# A helical minibinder against a Providencia ComEA protein

The binder covered a patch of a ComEA family DNA-binding protein from Providencia, made up of a glycine-containing loop and the helices around it, where exposed backbone lay among charged and nonpolar side chains. All structures and binding outcomes here were calculated, not measured.

Target sequence: MAKKIEPEKATAAVIQEKQVSNNSPSTSHGQSDKVNINLAGEEELAEKLTGIGRQKAKAIVEYRQKYGAFNSIENILEVQGIGPAFLEKNKDKLTL

Starting binder: MDEEEEEERRRRIIRRILIILKRLVYRLRRYIEKRGGGMDEAVEILIEIIDFLDDELFYFDYLDN

Predicted starting complex, target first:
């Protein structure tokens, strides 16, 4: 008796706040226009920073997922595709 | 060791060297700015060269497959 086993017994706790962000007016610490290089996603990085497109923004996110959070703004230079000209132009926009 | 492994090792070495260069040039620019400038054109040329090489490696890795 081949039995199909479907223990889909999931408590479908799908209550989601998948859009929780809307209630955070983004009280970023001290500067509302700064971009947190450890928290910002690809779209925020590409939109708010000068001189990078989606591919390089993705590289930043992938780097920190693979190697861990950046410990200083200068460490973003370890990301391939991110060079000193970018950091010079954007350093006042970046935070940890 | 085949050709692909040796090529990957060379790219890893080049990438490490490039990271060191990116950091040194950035710090050199800040050092020159604190002293009132004077070598800005030379530093700009170095930055452009390093950015160019970094972009080439980025796209080569991105498109290599």
């Amino acid at each position: 008796m081949a039995k199909k086993i479907e223990p889909e017994k999931a408590t479908a706790a799908v209550i989601q706040e998948k859009q929780v962000s809307n209630n955070s007016p983004s009280t970023s610490h001290g500067q509302s226009d700064k971009v947190n290089i450890n928290l910002a996603g690809e779209e925020e990085l590409a939109e708010k920073l000068t001189g990078i497109g989606r591919q390089k923004a993705k590289a930043i996110v992938e780097y920190r997922q693979k190697y861990g959070a950046f410990n200083s703004i200068e460490n973003i230079l370890e990301v391939q595709g991110i060079g000193p000209a970018f950091l010079e132009k954007n350093k006042d926009k970046l935070t940890l | 060791m085949d050709e692909e492994e040796e090529e990957e090792r060379r790219r890893r070495i080049i990438r490490r060297i490039l990271i060191i260069l990116k950091r040194l040039v950035y710090r050199l620019r800040r050092y020159i700015e604190k002293r009132g400038g004077g070598m800005d054109e030379a530093v700009e040329i170095l930055i452009e060269i390093i950015d160019f090489l970094d972009d080439e490696l980025f796209y080569f890795d991105y498109l290599d497959n």

The binder's first helix lay along target E74, L77, E78 and E88, while its second crossed the Q80–G83 loop, reaching P84 and A85 on one side and Q55 and K56 on the other. Each trial mutated the parent sequence, meaning the best binder up to that point, and was compared with it.

## Trial 1

Changing D to P at position 55 and D to Q at position 61 was predicted to weaken binding. In the second helix, D55 had formed a salt bridge with target K56, and D61 a hydrogen bond with target Q80. The variant could not be placed reliably, but proline lacks the charge and may have distorted the helix.

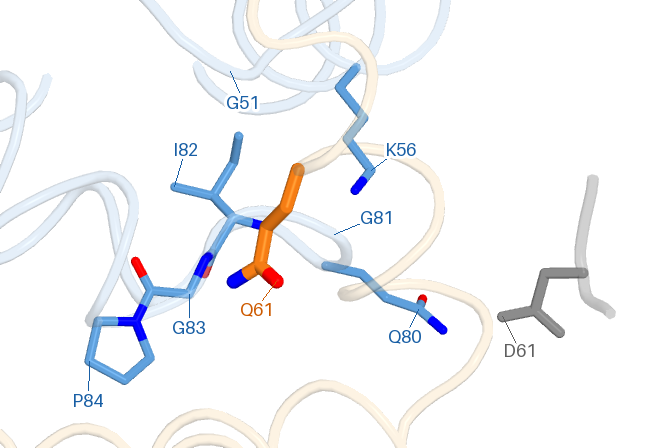
D to Q at position 61, overlaid on the parent's pose near target Q80 and G81, with the old side chain gray, the new one orange and target residues blue. Dashes in these pictures mark polar contacts in a single prediction; only those that persist from model to model count as bonds in the text.

## Trial 2

With Y to F at position 26 and R to I at position 29, predicted affinity fell. In the first helix, Y26 had rested against target E74, L77, L87 and E88, and R29 had paired with target E88. The pose became uncertain, so the lost hydroxyl and lost charge remained equally plausible causes.

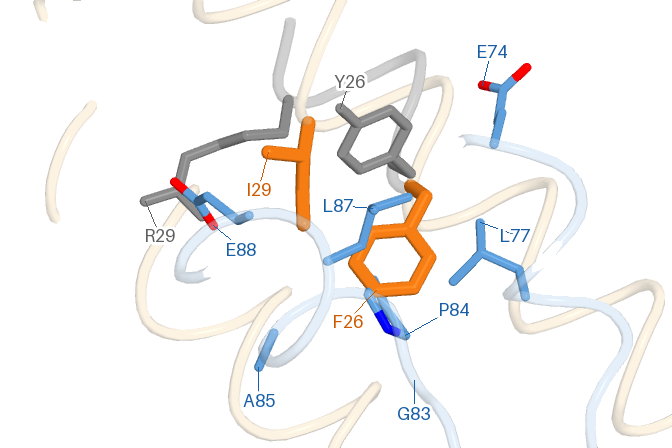
Y to F at position 26 and R to I at position 29, overlaid on the parent's pose near target L77, L87 and E88.

## Trial 3

I to E at position 47 and F to V at position 58 were disfavored by the calculation. Binder I47 had covered target P84 and A85, while F58 had spanned target Q55, K56, Q80 and G81. No dependable pose emerged; a charge on that nonpolar patch and a branch too short to replace the ring were both possible costs.

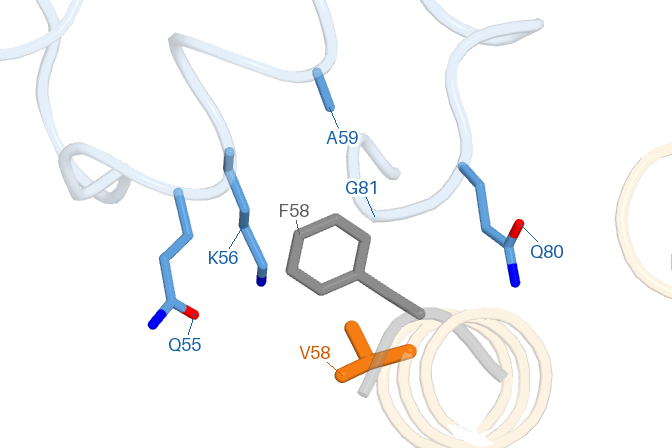
F to V at position 58, overlaid on the parent's pose near target Q55, K56 and Q80.

## Trial 4

Combining R to M at positions 9 and 23 with R to Y at position 29 was predicted to destabilize the complex. Binder R9 had no lasting contact, but R23 had formed salt bridges with target E74 and E78 and a hydrogen bond with N75. Methionine could supply neither interaction, and R29's charge went too, although the unresolved pose left the cause open.

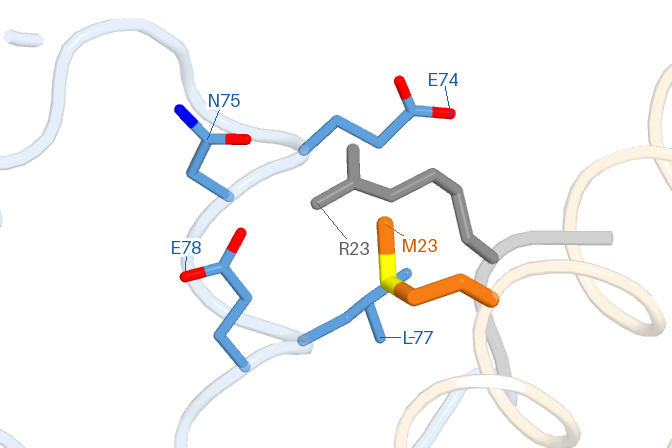
R to M at position 23, overlaid on the parent's pose near target E74, N75 and E78.

## Trial 5

V to T at position 25 and I to Y at position 32 were predicted to strengthen binding, and both were carried forward. Neither first-helix residue had made steady contact before. Afterward, T25 only grazed target P84 and Y32 still had no consistent partner, so the contacts did little to explain the gain.

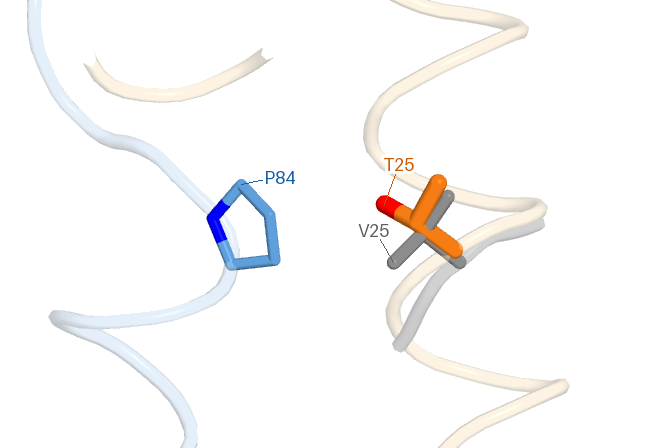
V to T at position 25 beside target P84, with the earlier binder overlaid on the new pose.

## Trial 6

After K to M at position 22 and R to F at position 29, predicted affinity fell sharply. Binder K22 had hydrogen-bonded to the backbone of target L77, V79 and I82 while lying against L77 and P84. The variant had no trustworthy pose, but methionine has no amine to offer backbone carbonyls, a likely cost alongside the changes at position 29.

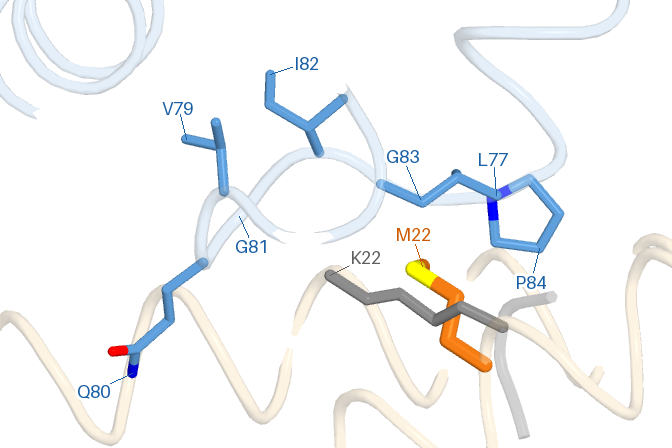
K to M at position 22, overlaid on the parent's pose near target L77, V79 and I82.

## Trial 7

I to V at position 19 and F to Y at position 58 were predicted to be harmful. Binder V19 preserved the contact with target E78. Y58 kept target Q80 and G81 but lost Q55 and K56, suggesting that the hydroxyl displaced the ring. Binder D51 and Y62 also lost packing on target A85 and Q55, respectively, though T25 settled against P84.

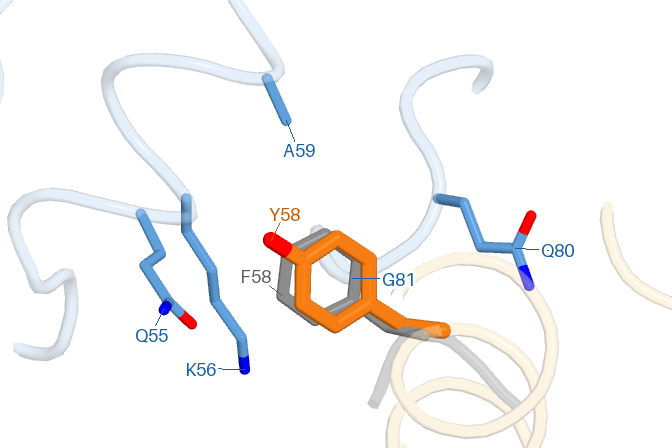
F to Y at position 58 near target Q55, K56, Q80 and G81.

## Trial 8

Y to F at position 26 with R to Y at position 29 was strongly disfavored by the calculation. Both sites had bordered target E88, and the variant's placement was unclear. Phenylalanine at 26 had now appeared in two disfavored variants, hinting that a polar group on the ring mattered, but position 29 had changed each time.

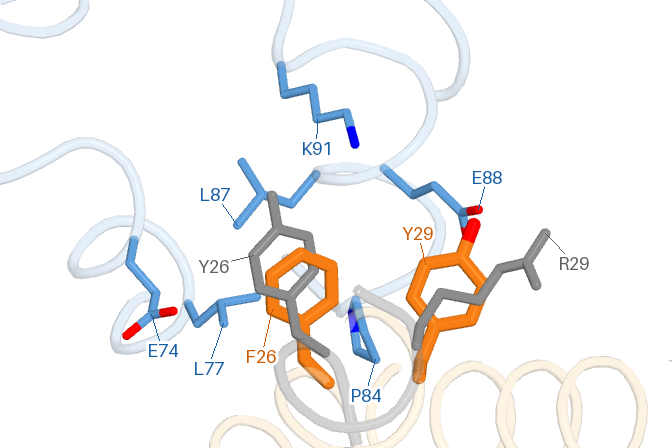
Y to F at position 26 and R to Y at position 29, overlaid on the parent's pose near target L87, E88 and K91.

## Trial 9

E to D at position 7 and Y to W at position 26 were predicted to stabilize the complex, and both entered the parent sequence. Position 7 stayed clear of the interface. Binder W26 retained target E74, L77, L87 and E88 and reached K91, while T25 packed against P84. The broader ring, still bearing a polar group, probably filled this partly nonpolar surface better, though it was not tested alone.

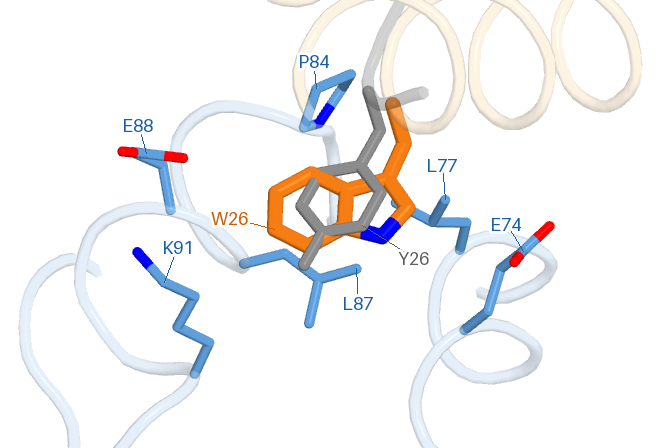
Y to W at position 26 among target E74, L77, L87, E88 and K91.

## Trial 10

R to A at position 23 and D to S at position 55 lowered predicted affinity. Binder A23 gave up target E74, N75 and E78 and merely brushed L77, while S55 kept only a faint contact with target K56. Binder D51 also slipped off target G83. Losing charge pairs on both helices was the likeliest explanation.

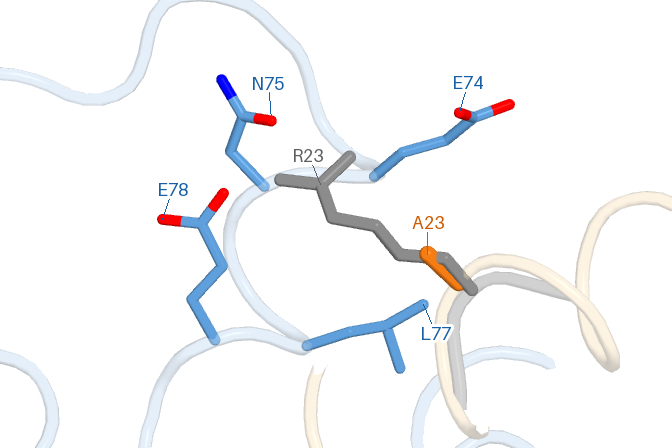
R to A at position 23 near target E74, N75, L77 and E78.

## Trial 11

L to N at position 57 and F to Y at position 58 were predicted to weaken binding greatly. Binder N57 turned a marginal contact with target Q80 into a backbone hydrogen bond, and D54 also met Q80. However, Y58 lost target Q55, K56 and G81, and binder I50 left P84. The lost packing apparently outweighed the new bond.

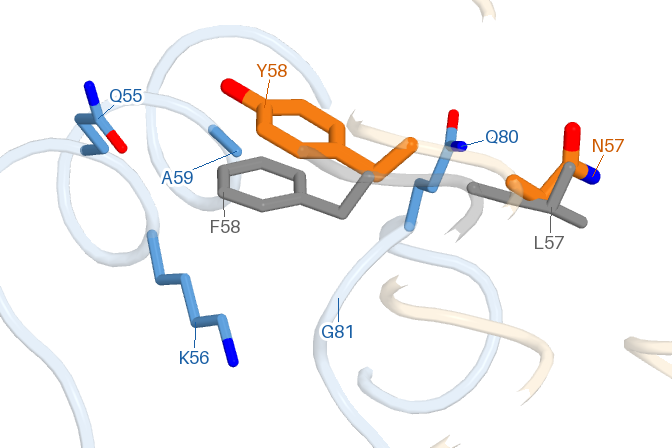
L to N at position 57 and F to Y at position 58 near target Q55, K56, Q80 and G81.

## Trial 12

L to H at position 18, D to Y at position 51 and D to L at position 55 were predicted to be very harmful. Binder L18 had no regular partner, but D51 had sat against target G83 and A85, hydrogen-bonding to the latter's backbone. With no reliable pose, crowding by tyrosine and loss of the salt bridge to target K56 were only candidate explanations.

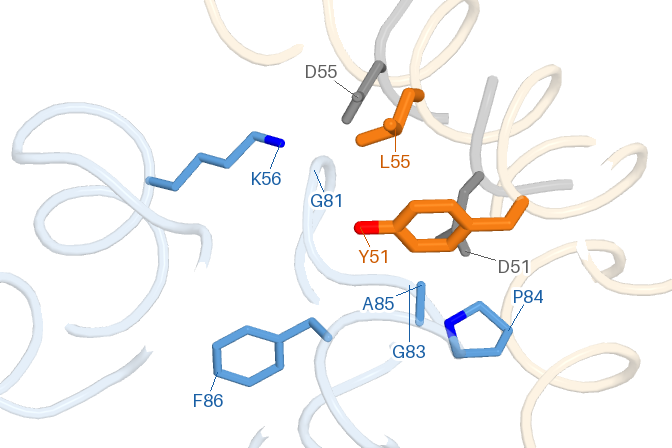
D to Y at position 51 and D to L at position 55, overlaid on the parent's pose near target K56, G83 and A85.

## Trial 13

The pair K to E at position 22 and F to H at position 58 was predicted to destabilize the complex severely. The binding geometry was unresolved. Glutamate would face the target's L77, V79 and I82 carbonyls with a negative charge and no donor, while histidine would offer target Q55, K56, Q80 and G81 a smaller, more polar ring.

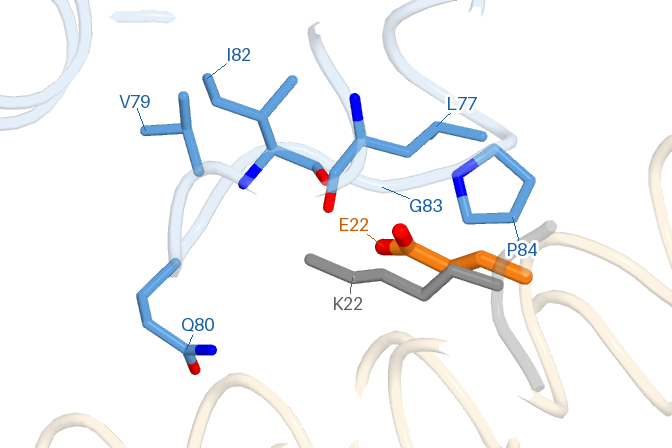
K to E at position 22, overlaid on the parent's pose near target L77, V79 and I82.

## Trial 14

With R to N at position 15 and Y to L at position 62, predicted affinity rose, and both mutations were kept. Binder N15 packed against target Q80, which arginine had only skimmed. L62 reached target Q55, where tyrosine no longer made steady contact. Smaller side chains may have fitted these edges more closely.

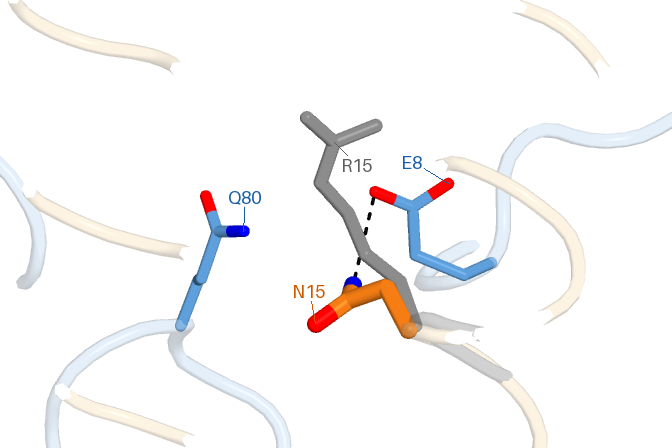
R to N at position 15 with target E8 and Q80, the earlier binder overlaid on the new pose.

## Trial 15

I to F at position 19, I to Y at position 50 and L to H at position 57 were heavily disfavored by the calculation. The original side chains had lain against target E78, P84 and Q80, respectively. Rings may have been too bulky for these sites, but no credible pose was available to show it.

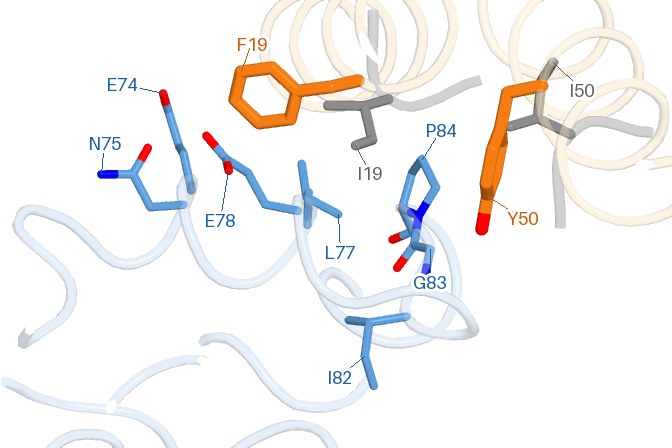
I to F at position 19 and I to Y at position 50 near target E78 and P84.

## Trial 16

D to R at position 55 and L to N at position 62 brought a large fall in predicted affinity. Neither new residue held on to its target partner, K56 or Q55, and binder D51 lost target G83 and A85. Repulsion between arginine and target K56 may have loosened the second helix.

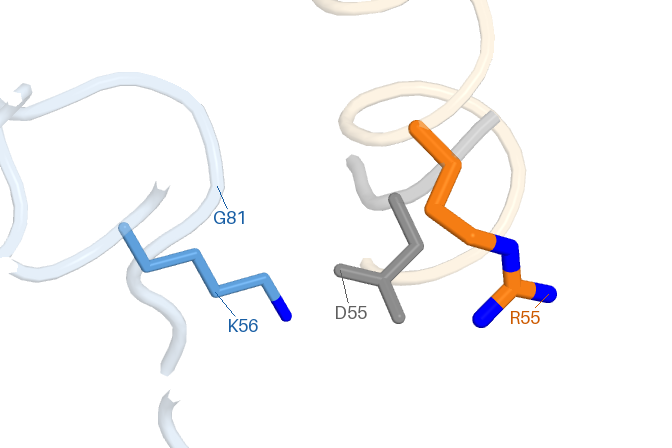
D to R at position 55 near target K56 and G81.

## Trial 17

E to K at position 4, R to Y at position 29 and D to T at position 61 were predicted to be helpful, and all were retained. Binder K4 made no steady contact, and T61 traded a hydrogen bond with target Q80 for a glancing touch. Y29 gave up the salt bridge with target E88 but packed against it and hydrogen-bonded to K91. Binder E33 left the similarly charged target E88 to pair with K91, although binder E44 drew near E88.

Tyrosine at 29 had also appeared in the disfavored variants of trials 4 and 8, so its value probably depended on the accompanying residues, perhaps R23 and W26.

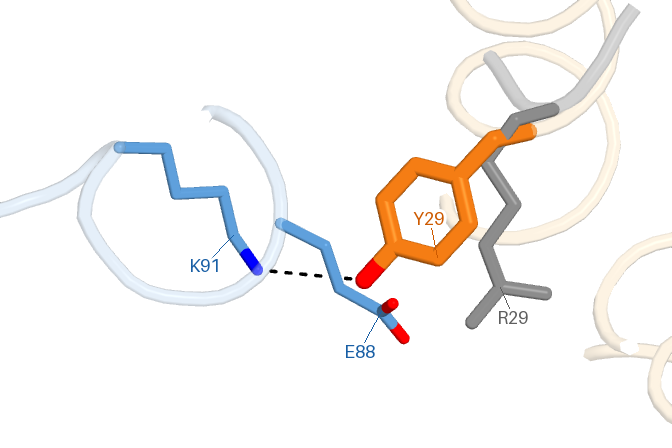
R to Y at position 29 beside target E88 and K91.

## What the target wants

The best design came from trial 17. It was predicted to bind far more strongly than the starting binder, with a confidently modelled interface.

Final binder: MDEKEEDERRRRIINRILIILKRLTWRLYRYYEKRGGGMDEAVEILIEIIDFLDDELFYFTLLDN

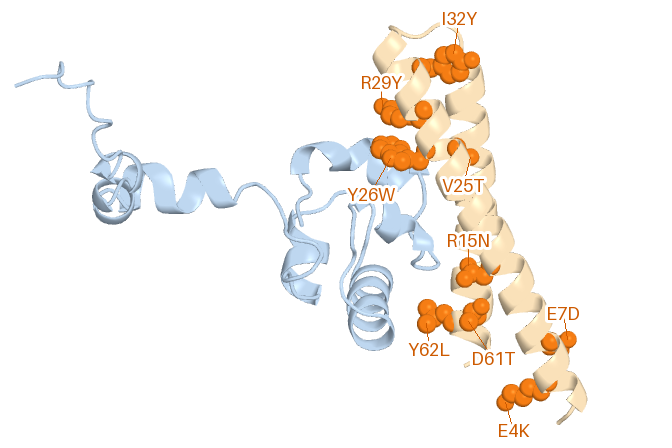
The whole final complex, with the target pale blue, the binder pale orange and side chains that differ from the start as orange spheres.

On the binder's first helix, the predictions favored lysine at 22 for the backbone of target L77, V79 and I82, and arginine at 23 for target E74 and E78, with binder R27 also pairing with E74. They favored tryptophan at 26 across target L77 and L87, accompanied by binder Y29 and E33 facing target K91.

On the second helix, the favored designs kept isoleucines at 47 and 50 against target P84, and aspartates at 51 and 54 for the backbone of target A85, G81 and I82. Aspartate at 55 complemented target K56, phenylalanine at 58 spanned target Q55, K56, Q80 and G81, and leucines at 57 and 62 met target Q80 and Q55.

The predictions argued against removing or reversing the charges at binder positions 22, 23 and 55, replacing F58 even with tyrosine, using phenylalanine at 26, or introducing rings at 19, 50 and 51. Because every mutation was tested alongside others, these preferences remained inferences, best supported where several variants agreed.